Substitutions in an antibody Fv directed at a GYD domain-containing protein

The target was a GYD domain-containing protein from a Chloroflexota bacterium: MPVYVSLINLTDQGAKSIKDDPARVRAASRIAEREGCKMLAEWWTMGPYDAIMITEAPDDETINRFLLGAARQGNIRTVTLRAFTPDEIANILARLE

The starting Fv, with VH and VL each numbered sequentially, was: VH: EVQLVESGGGLVQPGGSLRLSCAASGFKSNRLDSHWVRQAPGKGLEWVGLIKPFTLETIYDPKFQDRATISADNSKNTAYLQMNSLRAEDTAVYYCARDYKGNLAYWGQGTLVTVSS VL: DIQMTQSPSSLSASVGDRVTITCRASRDIEDFLNWYQQKPGKAPKVLIYYADELEEGVPSRFSGSGSGTDYTLTISSLQPEDFATYYCLQDLDDTYTFGQGTKVEIK

Co-folded model of the target and the binder:
């Protein structure tokens, strides 16, 4: 299954209620799991982003539906990258040229 | 077809240790969390803990925190439970399970550990 | 640390009866409640997840309801294959907690 990396910033609303963020992440993880996604990791970060999330999902439509659902709550904005595992990148590189 | 198979059960002396294995096969994803659940004879289910195979993070019921170690070998798609300082009340069938879509959807057959002199 | 209290601990019923089993959590678990069935000598099998979502392949006579701290499993018309022990499981926080179980016996 595809793996995605989401770079997360809190909105002003999300930041004002930051103490609730661990509970929001737990609830979001369970909702994602109902859709067939698996939240593999979540870390809170310092720097240009406030958190990162690593998710395994069946396809782009499924992860996007989850991310839009999370975003409409008004607490976060995300930038999401499709990630390739070491095995996936090895297969891609084997066909290069 | 998906399958979980526990092994490593048997008779153990009080004060001894157990090391159980949970071998998985047929899964589309090798990133599902692995759980250990036990059941003493005639008693209810008791969650021991889990391991997240991606980060190797482990979470335990506080009751087992000091005596249990859950680990995984992702190259073998296998999770392990080690428990030390065994007592008679640790006699139980030990199940492994995998979390899928927010529930423990996949279970092994269980392996019996008997703690007796 | 979330406590789960399941009731009754056992009940006797006849085929065709409506059976109700309850679980109470020590705090709001936000519908993160699953129901499992276990027959003697077998591993548990999930029936209901997220309080009211029926697992694929589970008969429609099983249903879940409730919210907050109080949750219910209902079997609308008990069948011979439903004589088993039923467990709830909360999975809201970092630790998972089973209820103590409810044994459903033939009357």
């Amino acid at each position: 299954m595809p793996v995605y990396v989401s770079l997360i910033n809190l909105t002003d609303q999300g930041a004002k209620s930051i103490k609730d963020d661990p509970a929001r992440v737990r609830a979001a993880s369970r909702i994602a799991e109902r859709e067939g996604c698996k939240m593999l990791a979540e870390w809170w970060t310092m720097g240009p982003y406030d958190a990162i999330m690593i998710t395994e999902a069946p396809d782009d439509e499924t992860i996007n539906r989850f991310l839009l659902g999370a975003a409409r709550q008004g607490n976060i904005r995300t930038v999401t990258l499709r990630a390739f595992t070491p095995d996936e990148i090895a297969n891609i590189l084997a066909r290069l040229e | 077809e998906v399958q979980l198979v526990e092994s490593g059960g048997g008779l153990v002396q009080p004060g001894g240790s157990l090391r159980l294995s949970c071998a998985a096969s047929g899964f589309k994803s090798n990133r599902l969390d692995s759980h250990w659940v036990r059941q003493a004879p005639g008693k209810g289910l008791e969650w021991v803990g889990l391991i997240k195979p991606f980060t190797l993070e482990t979470i335990y019921d506080p009751k087992f925190q000091d005596r249990a170690t859950i680990s995984a070998d992702n190259s073998k798609n296998t999770a392990y439970l080690q428990m030390n300082s065994l007592r008679a009340e640790d006699t139980a069938v030990y199940y492994c399970a995998r979390d899928y879509k927010g529930n423990l959807a996949y279970w092994g057959q269980g392996t019996l550990v008997t703690v007796s002199s | 640390d979330i406590q789960m209290t399941q009731s009754p601990s056992s009940l006797s019923a006849s085929v065709g009866d409506r059976v109700t089993i309850t679980c109470r959590a020590s705090r709001d678990i936000e519908d993160f409640l699953n129901w499992y069935q276990q027959k003697p000598g077998k591993a548990p099998k999930v029936l209901i997840y997220y309080a009211d979502e029926l697992e694929e392949g589970v008969p429609s006579r099983f249903s879940g309801s409730g919210s907050g701290t109080d949750y219910t499993l209902t079997i609308s018309s008990l069948q011979p294959e439903d004589f088993a022990t039923y467990y709830c499981l909360q999975d809201l926080d970092d630790t998972y907690t089973f209820g103590q179980g409810t044994k459903v016996e033939i009357k």

All structures and binding changes described here were computed, and none was measured.

The first design combined VH R31K, VH K101G and VL F32W, and was predicted to impair binding relative to the starting Fv. VH Arg31, in CDR-H1, had lain against target Leu40 and formed a salt bridge with target Glu56. VH Lys101, in CDR-H3, had rested on the target's loop residue Gly36, and VL Phe32, in CDR-L1, on target Arg30. The variant could not be placed reliably on the target, so its contacts were unknown and no single substitution could be blamed.

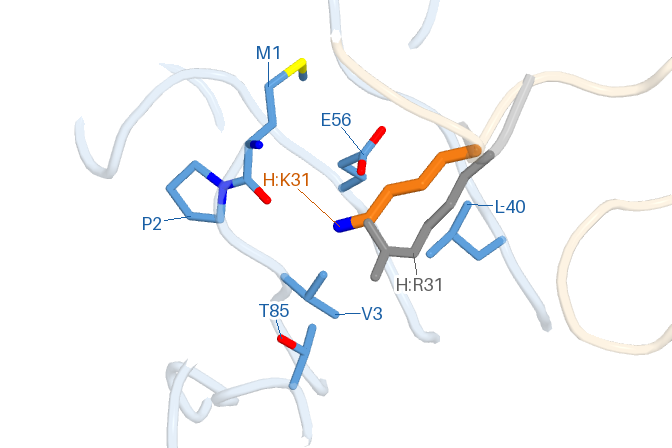
VH R31K is laid onto the earlier pose near target Leu40 and Glu56, with the old side chain gray, the new one orange and target residues blue. Here and below, any dashes link polar atoms that lie close in one sampled model; the description keeps to bonds found in a majority of the models.

VH F54Y with VH K101T was predicted to weaken binding. VH Phe54, in CDR-H2, had covered Leu40, Ala41 and Ile54, a nonpolar patch on the target's strands. Tyrosine adds a hydroxyl that may be costly to bury there, while threonine has less reach than the lysine that met target Gly36. Without a dependable pose, both explanations remained guesses.

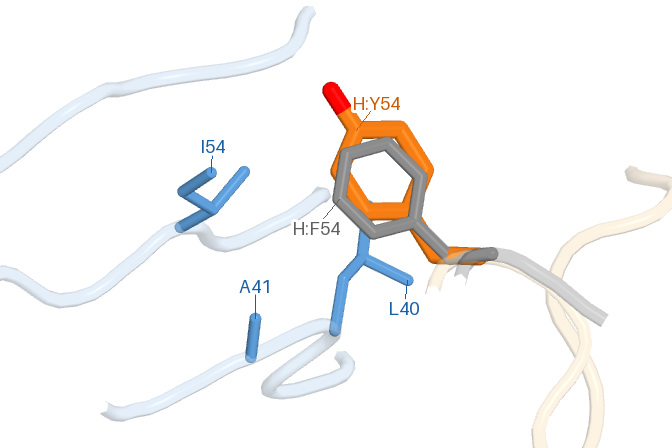
VH F54Y is laid onto the earlier pose beside target Leu40, Ala41 and Ile54.

A design carrying VH D33E, VH F54I and VL D94E was predicted to impair binding. VH Asp33 had formed a salt bridge with target Lys38, whereas VL Asp94, in CDR-L3, only grazed target Arg26. The new arrangement was uncertain. Glutamate keeps the charge and isoleucine stays nonpolar, so side-chain length or shape may have mattered.

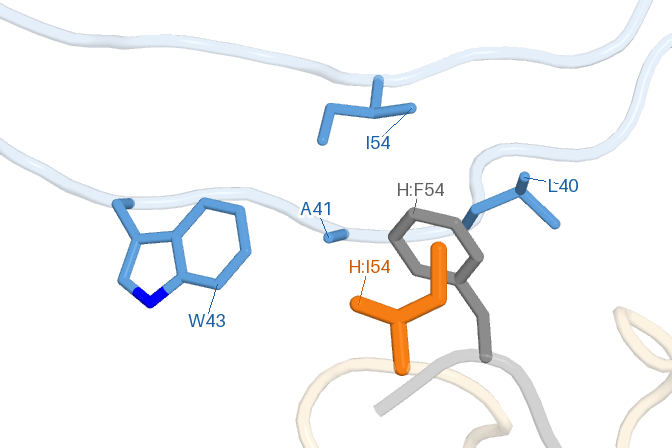
VH F54I is shown with target Leu40, Ala41, Trp43 and Ile54.

Together, VH N30K and VH R31Y were predicted to strengthen binding. VH Asn30 had made no lasting contact, but the lysine made a backbone hydrogen bond to target Glu56. VH Tyr31 gave up the arginine's salt bridge while still lying against target Leu40 and Glu56, and its ring plausibly suited the leucine. Elsewhere, VH Lys28 settled against target Met1, VL Glu30 paired with target Arg26, and VL Tyr50 met target Arg30, although VL Asp91 lost its backbone hydrogen bond to that arginine. Both substitutions were carried forward in the best design so far.

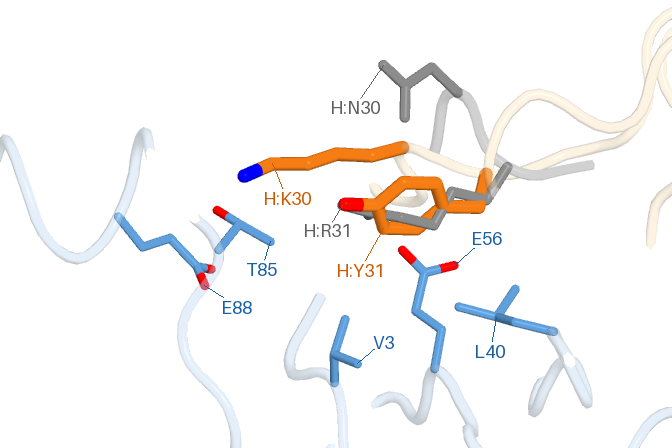
VH N30K and R31Y are shown with target Val3, Leu40, Glu56, Thr85 and Glu88.

The combination of VH K28E, F54W and K101S was predicted to weaken binding greatly. It altered the lysine against target Met1, enlarged the ring on the nonpolar patch, and shortened a side chain that had brushed target Glu33, Arg34 and Gly36. No trustworthy complex emerged to separate these effects.

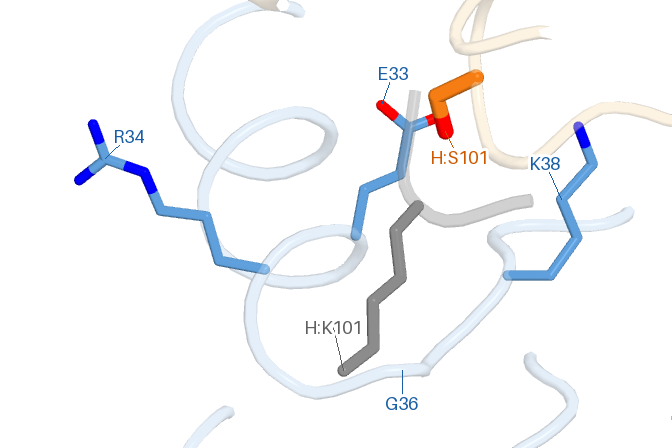
VH K101S is laid onto the earlier pose near target Glu33, Arg34, Gly36 and Lys38.

Introducing two tyrosines, VH S29Y and VH T55Y, was predicted to impair binding. VH Ser29 had hydrogen-bonded to target Glu56, and VH Thr55 had lightly touched target Leu40. Tyrosine also has a hydroxyl, but holds it much farther from the backbone, so it may have been unable to reproduce the serine's bond. The pose was too uncertain to check this.

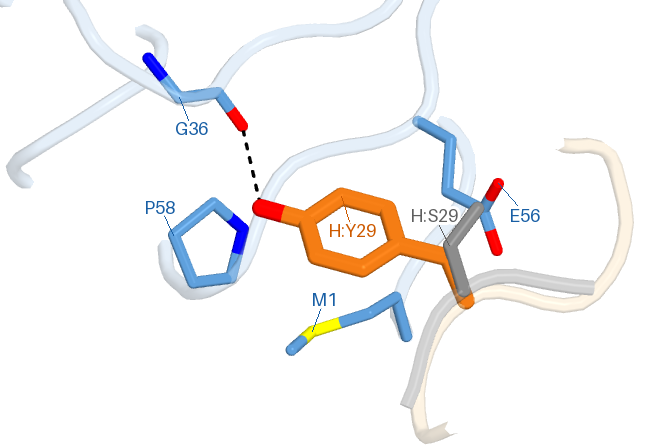
VH S29Y is shown with target Met1, Gly36, Glu56 and Pro58.

VH D99R with VL D94E was predicted to improve binding. VH Asp99, in CDR-H3, had formed a salt bridge with target Lys38 but also sat close to the like charge of Glu33, on a target helix. Arginine gave up the Lys38 pairing and instead lay along Glu33 and formed a salt bridge with it. VL position 94 had no stable contact before or after, and the bridge from VL Glu30 to target Arg26 disappeared. Turning a repulsion into an attraction was the likeliest source of the gain, although VH D99R was not tested alone. Both substitutions joined the best design so far.

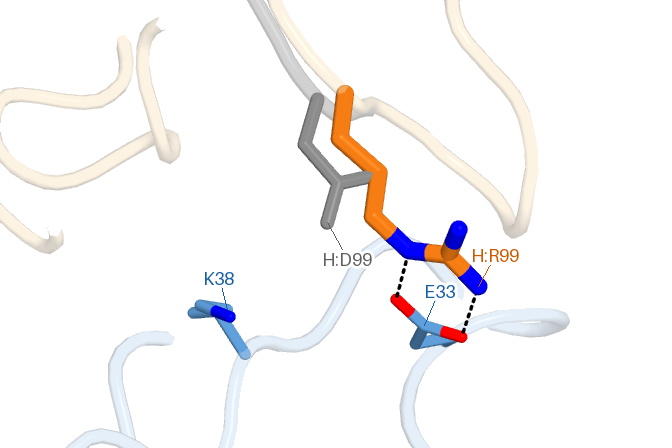
VH D99R is shown with target Glu33 and Lys38.

For VH F54W with VH K101E, the prediction was a large weakening of binding. The contacts of the old residues, with the nonpolar patch and target Gly36, could not be followed into any reliable pose. Tryptophan may have been too bulky, or glutamate may have been repelled by nearby target Glu33.

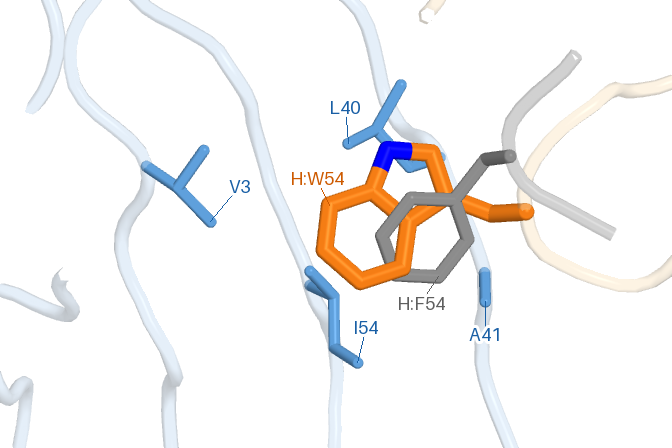
VH F54W is shown with target Val3, Leu40, Ala41 and Ile54.

Pairing VH K28W with VH G102K was predicted to impair binding severely. VH Lys28 had shared a backbone-to-backbone hydrogen bond with target Met1, and VH Gly102 had just reached target Glu33. A lysine near a glutamate looks attractive, but replacing glycine adds bulk and restricts the shapes a loop can take. With the placement unresolved, that cost could not be distinguished from any effect of the tryptophan.

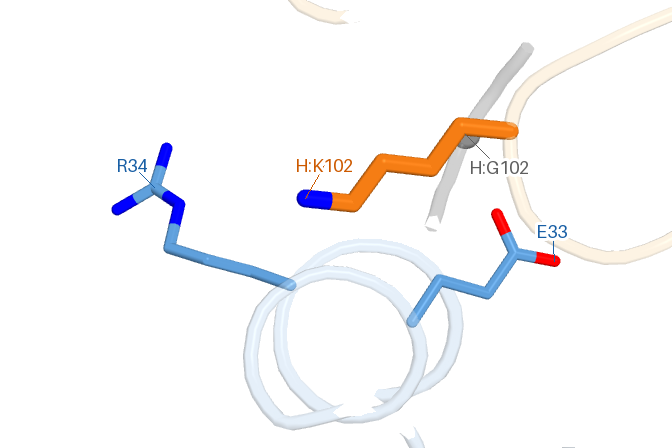
VH G102K is shown with target Glu33 and Arg34.

A design with VH Y31E, VH G102H and VL F32E was predicted to weaken binding sharply. It removed the rings lying on target Leu40 and Arg30 and again replaced the CDR-H3 glycine. No convincing pose was found, but a glutamate at VH position 31 would plausibly sit poorly between the target's nonpolar Leu40 and acidic Glu56.

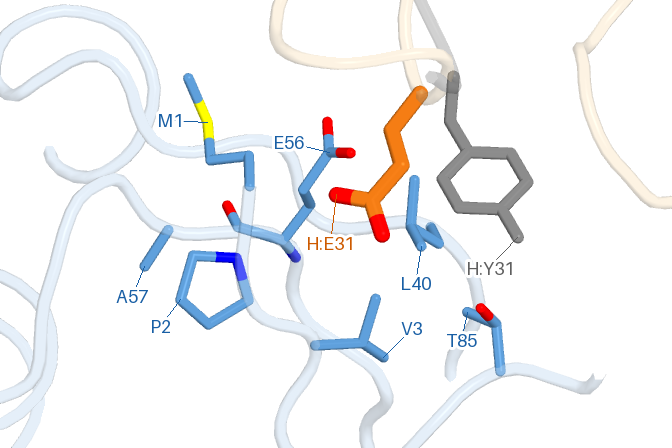
VH Y31E is laid onto the earlier pose near target Val3, Leu40, Glu56 and Thr85.

VH Y100L and VH K101W together were predicted to impair binding greatly. Both original residues had rested against target Gly36. Because glycine has no side chain, neighbors can approach its backbone closely, and the new shapes may have spoiled that fit. The modelled complex was too doubtful to confirm it.

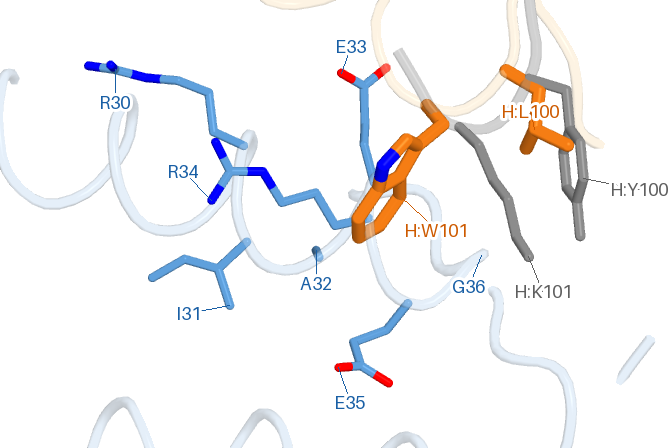
VH Y100L and K101W are laid onto the earlier pose beside the target stretch from Arg30 to Gly36.

The next design, VH K30N with VH Y31N, was predicted to weaken binding. Restoring VH Asn30 removed the backbone hydrogen bond to target Glu56, and the bond between VH Lys28 and target Met1 was also lost. VH Asn31 still touched target Leu40 and made its own hydrogen bond to Glu56. That new bond apparently did not compensate for the others or for the missing ring, which supported keeping the lysine and tyrosine as a pair.

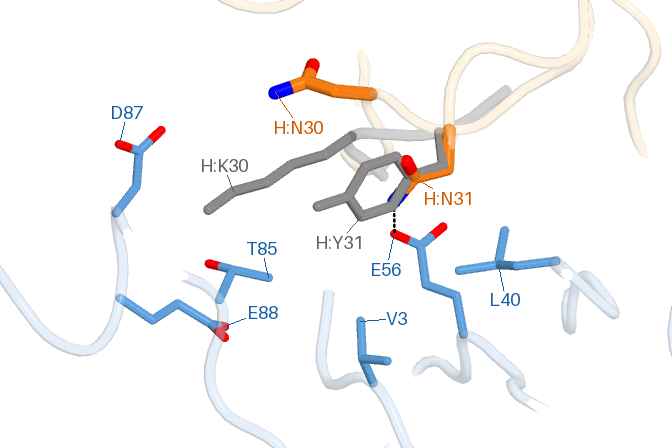
VH K30N and Y31N are shown with target Val3, Leu40, Glu56 and Thr85.

Binding was predicted to weaken greatly with VH F54D and VL F32M. One phenylalanine had covered the nonpolar patch and the other had lain against target Arg30. The variant had no credible placement, but aspartate would be expensive to bury against leucine and isoleucine, and methionine lacks a flat face to offer an arginine.

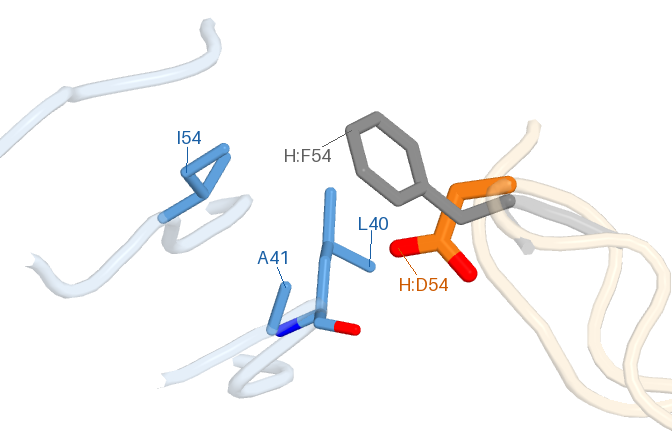
VH F54D is laid onto the earlier pose beside target Leu40, Ala41 and Ile54.

VH K101S with VL Y50L was predicted to impair binding severely. The lysine had contacted target Gly36, while VL Tyr50, in CDR-L2, had rested on the helix residue Arg34 of the target. Both replacements were smaller and may have left this region poorly covered, although no firm pose was available to show it.

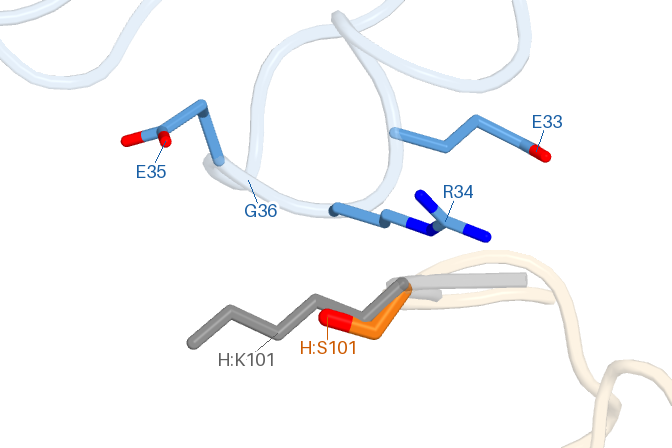
VH K101S is laid onto the earlier pose near target Glu33, Arg34, Glu35 and Gly36.

The three substitutions VH S34V, VH L56G and VL L92D were predicted to strengthen binding. Neither VH position made a lasting target contact before or after. VL Leu92 had made none either, and the aspartate only skimmed target Arg30. An extra negative charge near that arginine may have helped, as might changes in loop shape, but the contacts did not explain the gain. All three were carried forward in the best design so far.

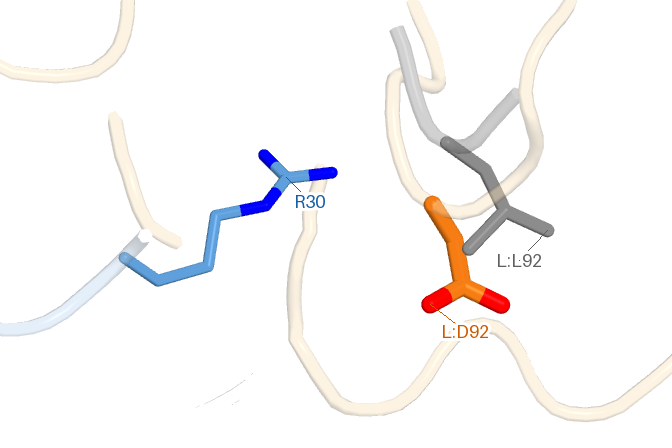
VL L92D is shown with target Arg30.

VH N103Y with VL F32Y was predicted to leave binding essentially unchanged. VH position 103 remained without a stable contact, and VL Tyr32 lay against target Arg30 as the phenylalanine had. Either ring appeared to serve there, and neither substitution was kept.

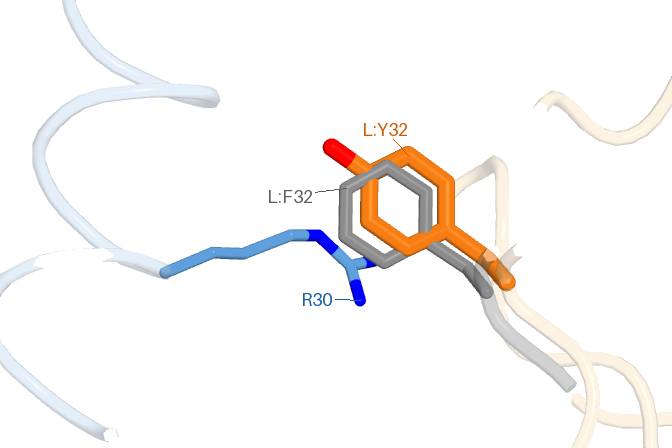
VL F32Y is shown with target Arg30.

The best design overall carried VH N30K, R31Y, S34V, L56G and D99R with VL L92D and D94E. It was predicted to improve binding greatly over the start, with moderate confidence in the modelled interface. Its sequence was: VH: EVQLVESGGGLVQPGGSLRLSCAASGFKSKYLDVHWVRQAPGKGLEWVGLIKPFTGETIYDPKFQDRATISADNSKNTAYLQMNSLRAEDTAVYYCARRYKGNLAYWGQGTLVTVSS VL: DIQMTQSPSSLSASVGDRVTITCRASRDIEDFLNWYQQKPGKAPKVLIYYADELEEGVPSRFSGSGSGTDYTLTISSLQPEDFATYYCLQDDDETYTFGQGTKVEIK

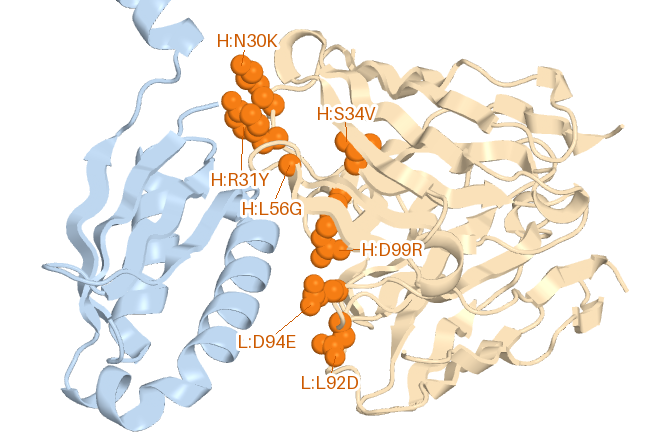
The final complex is shown with the target pale blue, the binder pale orange and side chains that differ from the start as orange spheres.

On the target's strands, the predictions favored VH Phe54 over Leu40, Ala41 and Ile54, with a second ring, VH Tyr31, against Leu40. Target Glu56 took hydrogen bonds from VH Ser29 and, through the backbone, VH Lys30, while target Lys38 paired with VH Asp33. VH Tyr100 and Lys101 covered target Gly36.

Along the target's helix, the predictions favored complementary charges and aromatic rings. VH Arg99 paired with target Glu33, despite lying near target Arg30. That arginine met an acid, VL Asp91, and a ring at VL position 32, either phenylalanine or tyrosine. Target Arg34 likewise met VL Glu53 and Tyr50.

The predictions argued against an acid at VH position 99, removing these rings, enlarging VH Ser29 or Gly102, and replacing VH Phe54 or Lys101. Every design altering either of those last two residues was predicted to weaken binding. Since substitutions always came in groups, however, these preferences were inferences from combinations.